Designing a minibinder for a Nudix hydrolase domain protein

The target is a Nudix hydrolase domain-containing protein from Ahrensia, and the sequence shown may be just one domain of it. The binder is a helical miniprotein of 89 residues.

Target sequence: MRKPTLKPQVAVSIAARNADNGAFLLVKRGRAPSKGKWAFAGGRVEFGETLVDAAIRELHEETGLVASNVTFFAPVEIINNDAGADYHYILCVHTGTARGTPIAGDDAADVRWVALEDFDDFDVTDSTLDFAQRIARRDQSSNCD

Starting design: SRRELERKAQDLLRLAFSVGRKAPDKQGQRRKAMALLRAVDNPSASNEQRRALLEELAEAVRAELRRQGDEEALRNFDRLYREVMRLLQ

Co-folded model of the target and the binder:
């Protein structure tokens, strides 16, 4: 019987912005952790996949949309040492643009374009709100250049 | 226009990725779709390169759609293919 291996896992997420109006694409999580909360699309990197390709694949699987201009934004370490739930993720957050009407995939309960000012109407995870604000500030600074 | 190319390429690629997920060689189909997406996203890529990648992807997507017997998806893909190919002239 093979013993389970505890290793850090690499995951990606993607803050896809609507190419027409700048809203963020949010996915209502269909399973734990954070079931029922809204977050960016994302998931684990598959063997042989780049981070960017994983982000594009996960967005399409969860929402049916194809992101363009996908770039790495920042890493987040998600480490839980609490009894009963051990996990260690290196979450590589990406940005990108997409358009069209999303269709929730099998693992997502719902998918919506949400303007940042409307995030208070949704049960959004704290990290998703933080990154959305940071990305919006970066994008606004670029437009002012 | 570039915005029109990007929009039409995204429509084509949405279908290509969906078809590729069902293919026996899904990794190969995914690689072809990713290659085209990267070439469309890269302003330094030539339209000749983009056309070549689109041709390679289209061969695989059409073969898979014929295998599945999905005539409507095949017609839709061919329409998108012609639109993108025209924009790459």
């Amino acid at each position: 019987m093979r013993k389970p291996t505890l290793k850090p896992q690499v995951a990606v997420s993607i803050a896809a912005r609507n190419a027409d109006n700048g809203a963020f694409l949010l996915v209502k999580r269909g399973r734990a952790p954070s079931k029922g909360k809204w977050a960016f699309a994302g998931g684990r990197v598959e063997f042989g996949e780049t981070l960017v390709d994983a982000a594009i694949r996960e967005l399409h699987e969860e929402t049916g949309l194809v992101a363009s201009n996908v770039t790495f934004f920042a890493p987040v370490e998600i480490i839980n040492n609490d009894a009963g739930a051990d996990y260690h993720y290196i979450l590589c957050v990406h940005t990108g643009t997409a358009r069209g009407t999303p269709i929730a995939g099998d693992d997502a309960a719902d998918v919506r374009w949400v303007a940042l000012e409307d995030f208070d109407d949704f049960d959004v995870t704290d990290s998703t709100l933080d990154f959305a604000q940071r990305i919006a500030r970066r994008d606004q600074s670029s437009n002012c250049d | 226009s570039r915005r029109e190319l990007e929009r039409k390429a995204q429509d084509l690629l949405r279908l290509a990725f969906s078809v590729g997920r069902k293919a026996p060689d899904k990794q190969g189909q995914r690689r072809k779709a990713m290659a085209l997406l990267r070439a469309v996203d890269n302003p330094s890529a030539s339209n000749e390169q983009r056309r070549a990648l689109l041709e390679e992807l289209a061969e695989a997507v059409r073969a898979e759609l014929r295998r599945q017997g999905d005539e409507e998806a095949l017609r839709n893909f061919d329409r998108l293919y012609r639109e993108v190919m025209r924009l790459l002239q």

The site includes a target helix bearing D53, I56, R57, H60 and E61, with loop residues E46 and E49 on one side and the loop from G64 to V70 on the other. The stretch from T97 to I103 completes it. Binder helices 1 and 2 face this surface.

All structures and binding effects here come from prediction, not measurement. Each variant is built on, and compared with, the best design so far, called the working design. Substitutions are always in the binder.

1. What happens with M34F/A73G, in helices 2 and 4? The variant ranks lower. Binder M34 rests against target D53 and I56, and phenylalanine touches the same residues, while position 73 stays off the target. A rigid ring may fit less comfortably than methionine, and glycine can loosen a helix, but this variant cannot separate the two effects.

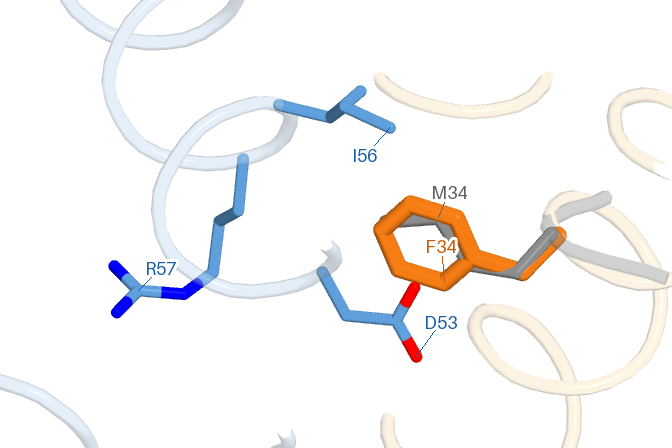
M34F beside target D53, I56 and R57, with the old side chain in gray, the new one in orange and target residues in blue. Only one of the repeated predictions is pictured each time, with dashes for its possible hydrogen bonds; only those that persist from model to model count as bonds in the text.

2. What about M34F alone? It ranks far lower than the working design. The ring again meets target D53 and I56, so keeping the same neighbors is not enough. Methionine's slender, flexible chain probably follows the target helix better. The contacts do not explain why the penalty is smaller when A73G is also present.

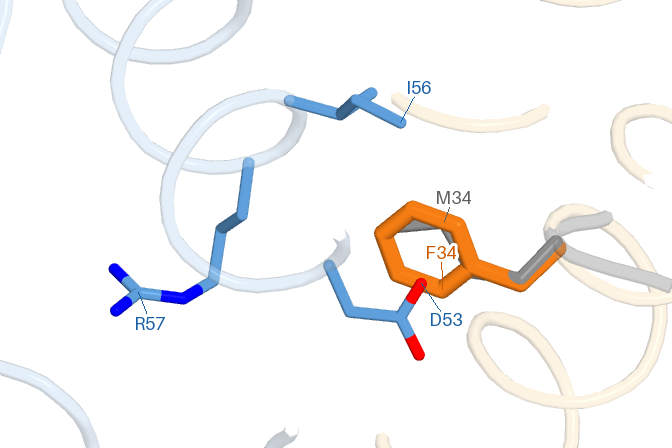
M34F on its own, with target D53, I56 and R57.

3. How does R3V, near the start of helix 1, fare? Predicted binding is reduced. Neither arginine nor valine keeps in contact with the target, so the interface offers no explanation. Valine branches close to the backbone and favors helices less than arginine does, which may play a part.

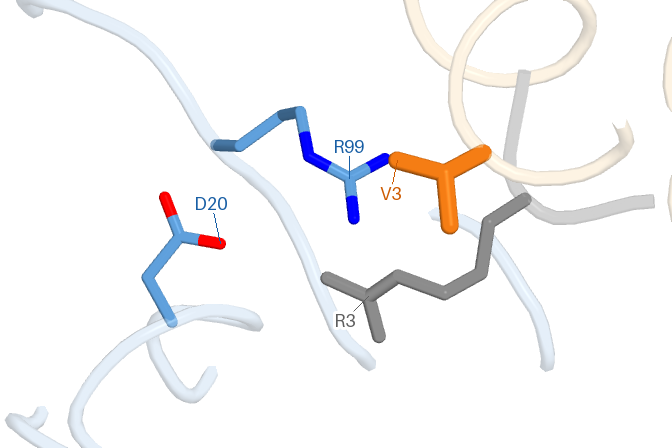
R3V, with target D20 and R99.

4. What does Q27P do in helix 2? The modelled interaction gets weaker. Position 27 makes no lasting contact before or after, and binder D11 actually gains a salt bridge to target R99. Proline may disturb the helix that carries nearby R30, though that is only an inference. An added salt bridge does not guarantee a better design.

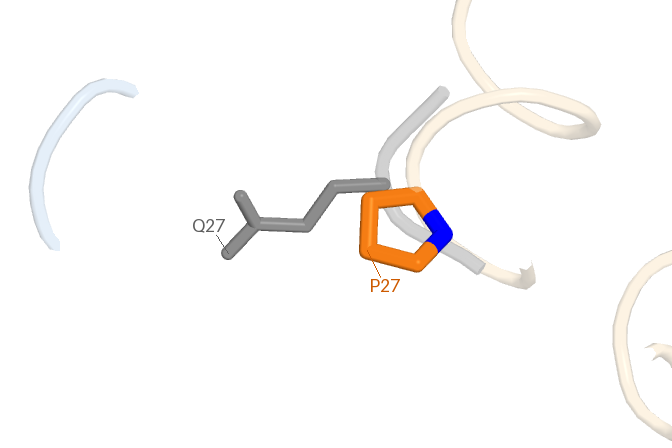
Q27P, with no target residue near enough to draw.

5. What follows from R30K, also in helix 2? The variant is predicted to bind much more weakly, and it cannot be placed reliably on the target. Binder R30 forms salt bridges with target E46 and E49 while lying against target R57, despite their like charges. Lysine keeps the positive charge but lacks the broad, flat guanidinium group, which is probably what lets arginine span the acids and sit beside another arginine.

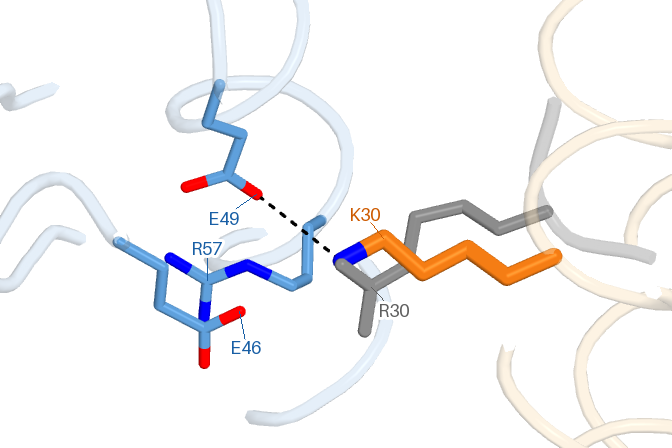
R30K, with target E46, E49 and R57.

6. And R14L/R30W, across helices 1 and 2? This variant ranks far lower, with no dependable binding arrangement. Binder R14 hydrogen bonds to the backbone of target G64 and T101, lies against L65 and V66, and uses its own backbone to bond with H60. Leucine has no side-chain hydrogen bond donors, and tryptophan cannot replace the salt bridges of R30. Either change, or both, could be responsible.

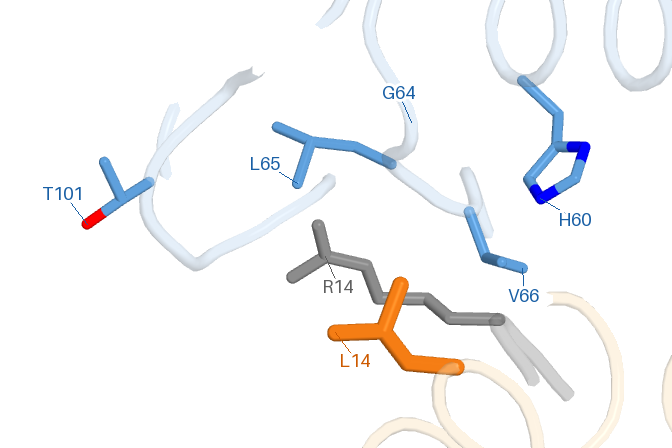
R14L, with target H60, G64, L65, V66 and T101.

7. Where does R14M leave the design? It is predicted to bind far worse. Methionine preserves the contact with target L65 and V66, but the hydrogen bonds to G64, T101 and H60 disappear. This single substitution suggests that a long, greasy chain does only part of the job. Arginine's polar tip appears to fasten helix 1 to the target's loop backbone.

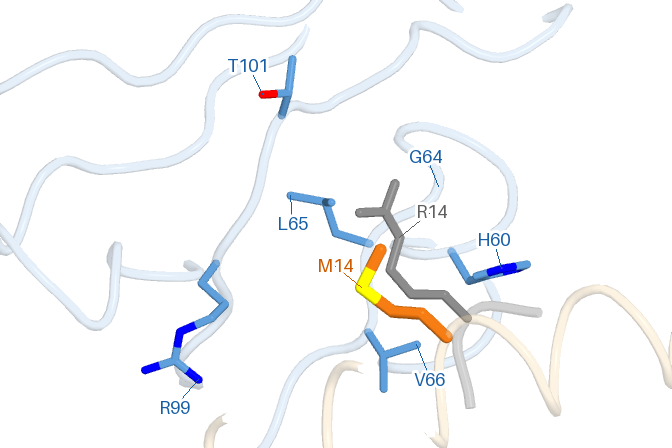
R14M, with target H60, G64, L65, V66, R99 and T101.

8. What comes of E55D in helix 3? Predicted binding is improved, and this becomes the working design. The acid is shorter by one carbon, and neither version engages the target. Elsewhere, binder R21 trades its contact with target E61 for a hydrogen bond to H60, and binder D41 settles against target N69. A small adjustment of the helices could account for this, but the route is unclear.

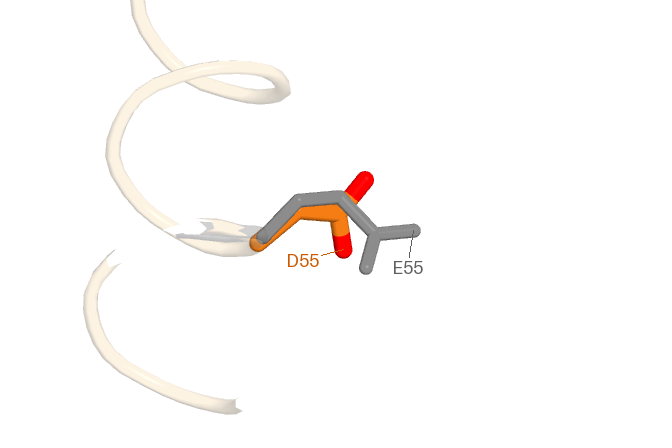
E55D, with no target residue in drawing range.

9. Back in helix 2, how does M34I compare? The modelled interaction gets much weaker. In the working design, M34 reaches target D53, I56 and R57, whereas isoleucine touches only D53. Binder R21 also loses its hydrogen bond to target H60. Taken with the phenylalanine variants, this suggests that position 34 needs reach and flexibility as well as hydrophobicity.

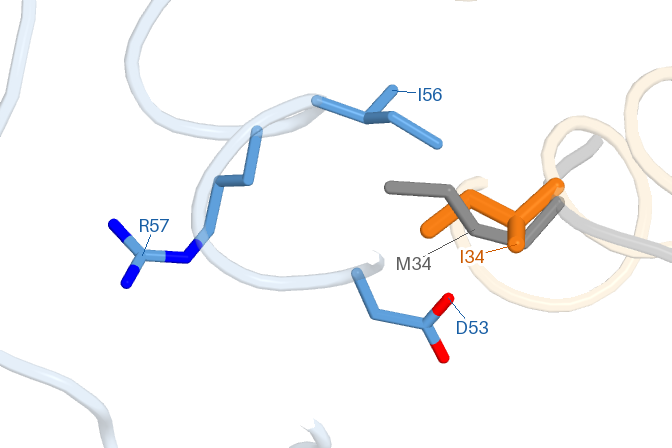
M34I, with target D53, I56 and R57.

10. What is the effect of F17V/D41N, in helices 1 and 2? Predicted binding is greatly reduced, and the binder's placement becomes uncertain. Binder F17 covers target I56, H60 and V66, a patch that valine is probably too small to fill. Binder D41 sits against target S68 and N69 and hydrogen bonds to the N69 backbone. Asparagine keeps that residue's shape but drops its charge. The loss cannot be assigned to either substitution alone.

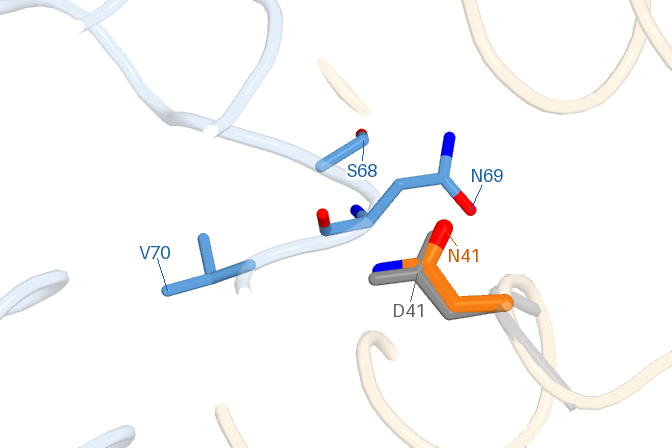
D41N, with the variant overlaid on the earlier design's pose beside target S68, N69 and V70.

11. How does L36F/L53A, in helices 2 and 3, turn out? It ranks higher, and both substitutions join E55D in the working design. Neither position holds a contact with the target. Binder R21 regains its contact with target E61, while binder L37 loses touch with V66. Enlarging one hydrophobic side chain and shrinking another may repack the binder, but the contacts do not explain the gain or show which change matters.

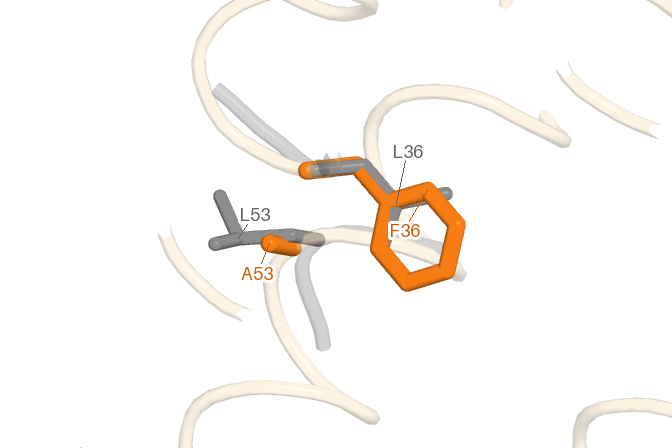
L36F/L53A, with no target residue close enough to appear.

12. What does D11E bring to helix 1? The variant is predicted to bind better and is carried forward. Residue 11 has no persistent target contact in either form, but binder E6 now lies against target S68 and forms a salt bridge with R99. Glutamate suits a helix better than aspartate, so a steadier helix 1 may present E6 more effectively.

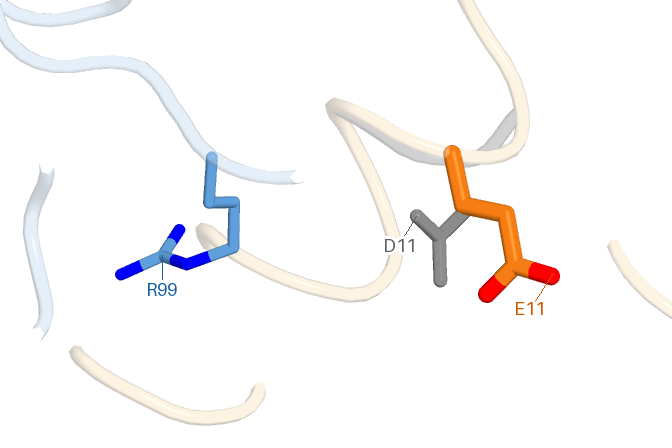
D11E, with target R99.

13. Now what of R30W/D41T, both in helix 2? The variant is predicted to bind far more weakly, and it adopts a different pose. Tryptophan touches target E46, E49 and R57 but makes no salt bridges. Threonine meets target V66, giving up the aspartate's contacts with S68 and N69, including the backbone hydrogen bond. Losing polar anchors at both ends of this binding face plausibly lets the binder shift, though their separate contributions are unknown.

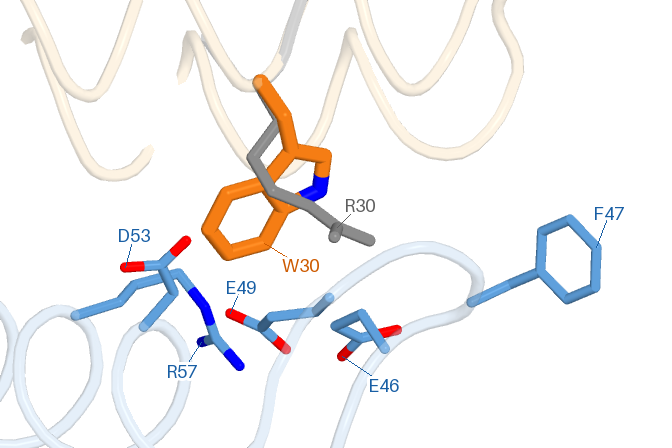
R30W, with the old binder overlaid on the new pose beside target E46, F47, E49, D53 and R57.

14. What happens with Q10R in helix 1? It ranks far lower, and no trustworthy pose emerges. In the working design, Q10 hydrogen bonds to target S68 and R99 and to the backbone of V66 and T97. Its neutral amide can both donate and accept hydrogen bonds. Arginine's side chain only donates, is longer, and would bring positive charge close to target R99, all plausible reasons for a poor fit.

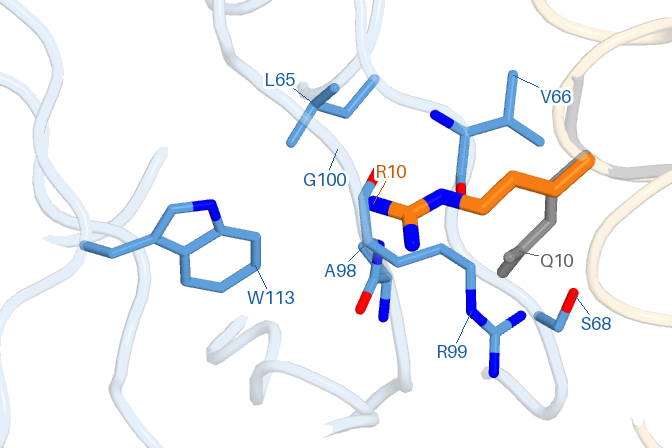
Q10R, with the variant overlaid on the earlier design's pose near target L65, V66, S68, A98, R99, G100 and W113.

15. How does L37I fare in helix 2? Predicted binding is sharply reduced, and the pose changes. Binder L37 nestles against target I56, while isoleucine meets V66 instead. The two side chains have the same atoms but branch at different points, so shape is the likely issue.

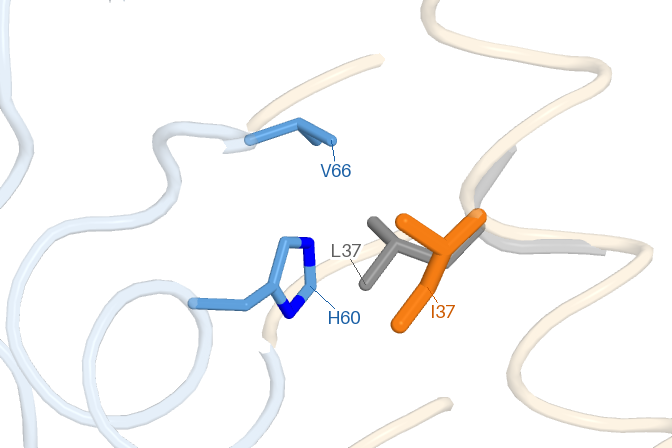
L37I, with the old binder overlaid on the new pose beside target H60 and V66.

16. What does R14F/R30E do across helices 1 and 2? The variant is predicted to bind much worse, and its position on the target is unresolved. Phenylalanine cannot supply the hydrogen bonds that binder R14 makes to target G64 and T101. Glutamate at position 30 would face the like charges of target E46 and E49. Both concerns agree with the earlier single substitutions, but neither is isolated here.

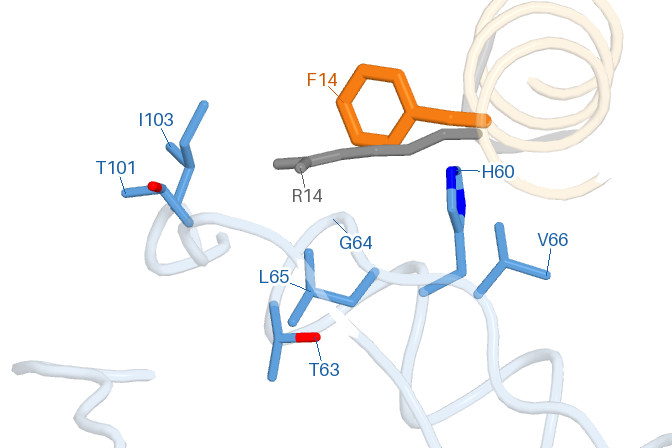
R14F, with target H60, T63, G64, L65, V66, T101 and I103.

17. And R38P, in helix 2? The variant ranks far lower and finds no reliable placement. Binder R38 forms a salt bridge with target D53. Proline removes that charge and also lacks the backbone NH that a helix needs, so it may distort the segment carrying M34, L37 and D41. The result therefore does not reveal the value of the salt bridge alone.

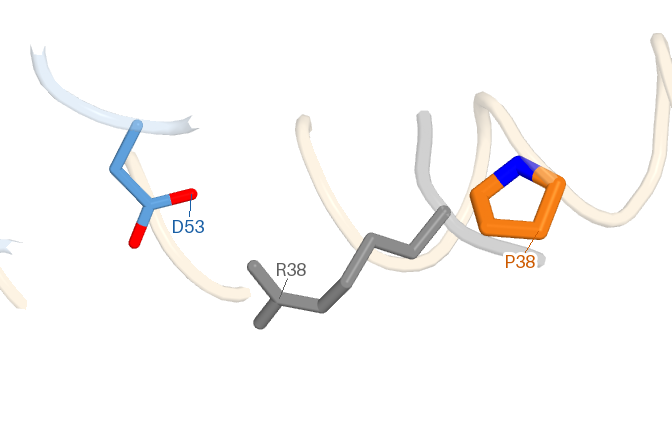
R38P, with target D53.

The best design overall is variant 12, which carries D11E/L36F/L53A/E55D and ranks far higher than the start, with a confidently modelled interface.

Final design: SRRELERKAQELLRLAFSVGRKAPDKQGQRRKAMAFLRAVDNPSASNEQRRAALDELAEAVRAELRRQGDEEALRNFDRLYREVMRLLQ

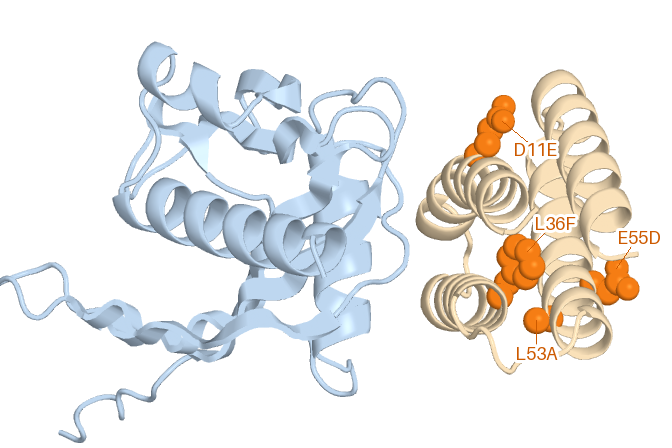
The final complex, with the target in pale blue, the binder in pale orange and side chains that differ from the start as orange spheres.

What does this target want from a binder? The predictions favor a hydrophobic center with precisely placed polar groups around it. In the center, binder L13 and F17 cover target V66, while F17, M34 and L37 surround target I56. Flexible methionine is preferred at 34 and leucine at 37. An aromatic ring at 17 looks suitable, though it is only changed alongside another substitution.

On helix 1, the predictions favor glutamine at 10 and arginine at 14, both hydrogen bonding to the target backbone. Binder E6 pairs with target R99, and binder R21 meets H60 and E61, although neither is varied. On helix 2, they favor arginine at 30 for target E46 and E49. With less direct evidence, they also support arginine at 38 for target D53 and aspartate at 41 for the N69 backbone.

The predictions argue against proline in helix 2, positive charge at 10, hydrophobic replacements for R14, and even conservative swaps such as R30K, M34I and L37I. Every retained substitution lies at a position with no lasting target contact, although some changes of that kind rank lower too. The favored approach is to preserve the contacting side chains and adjust the helices that hold them.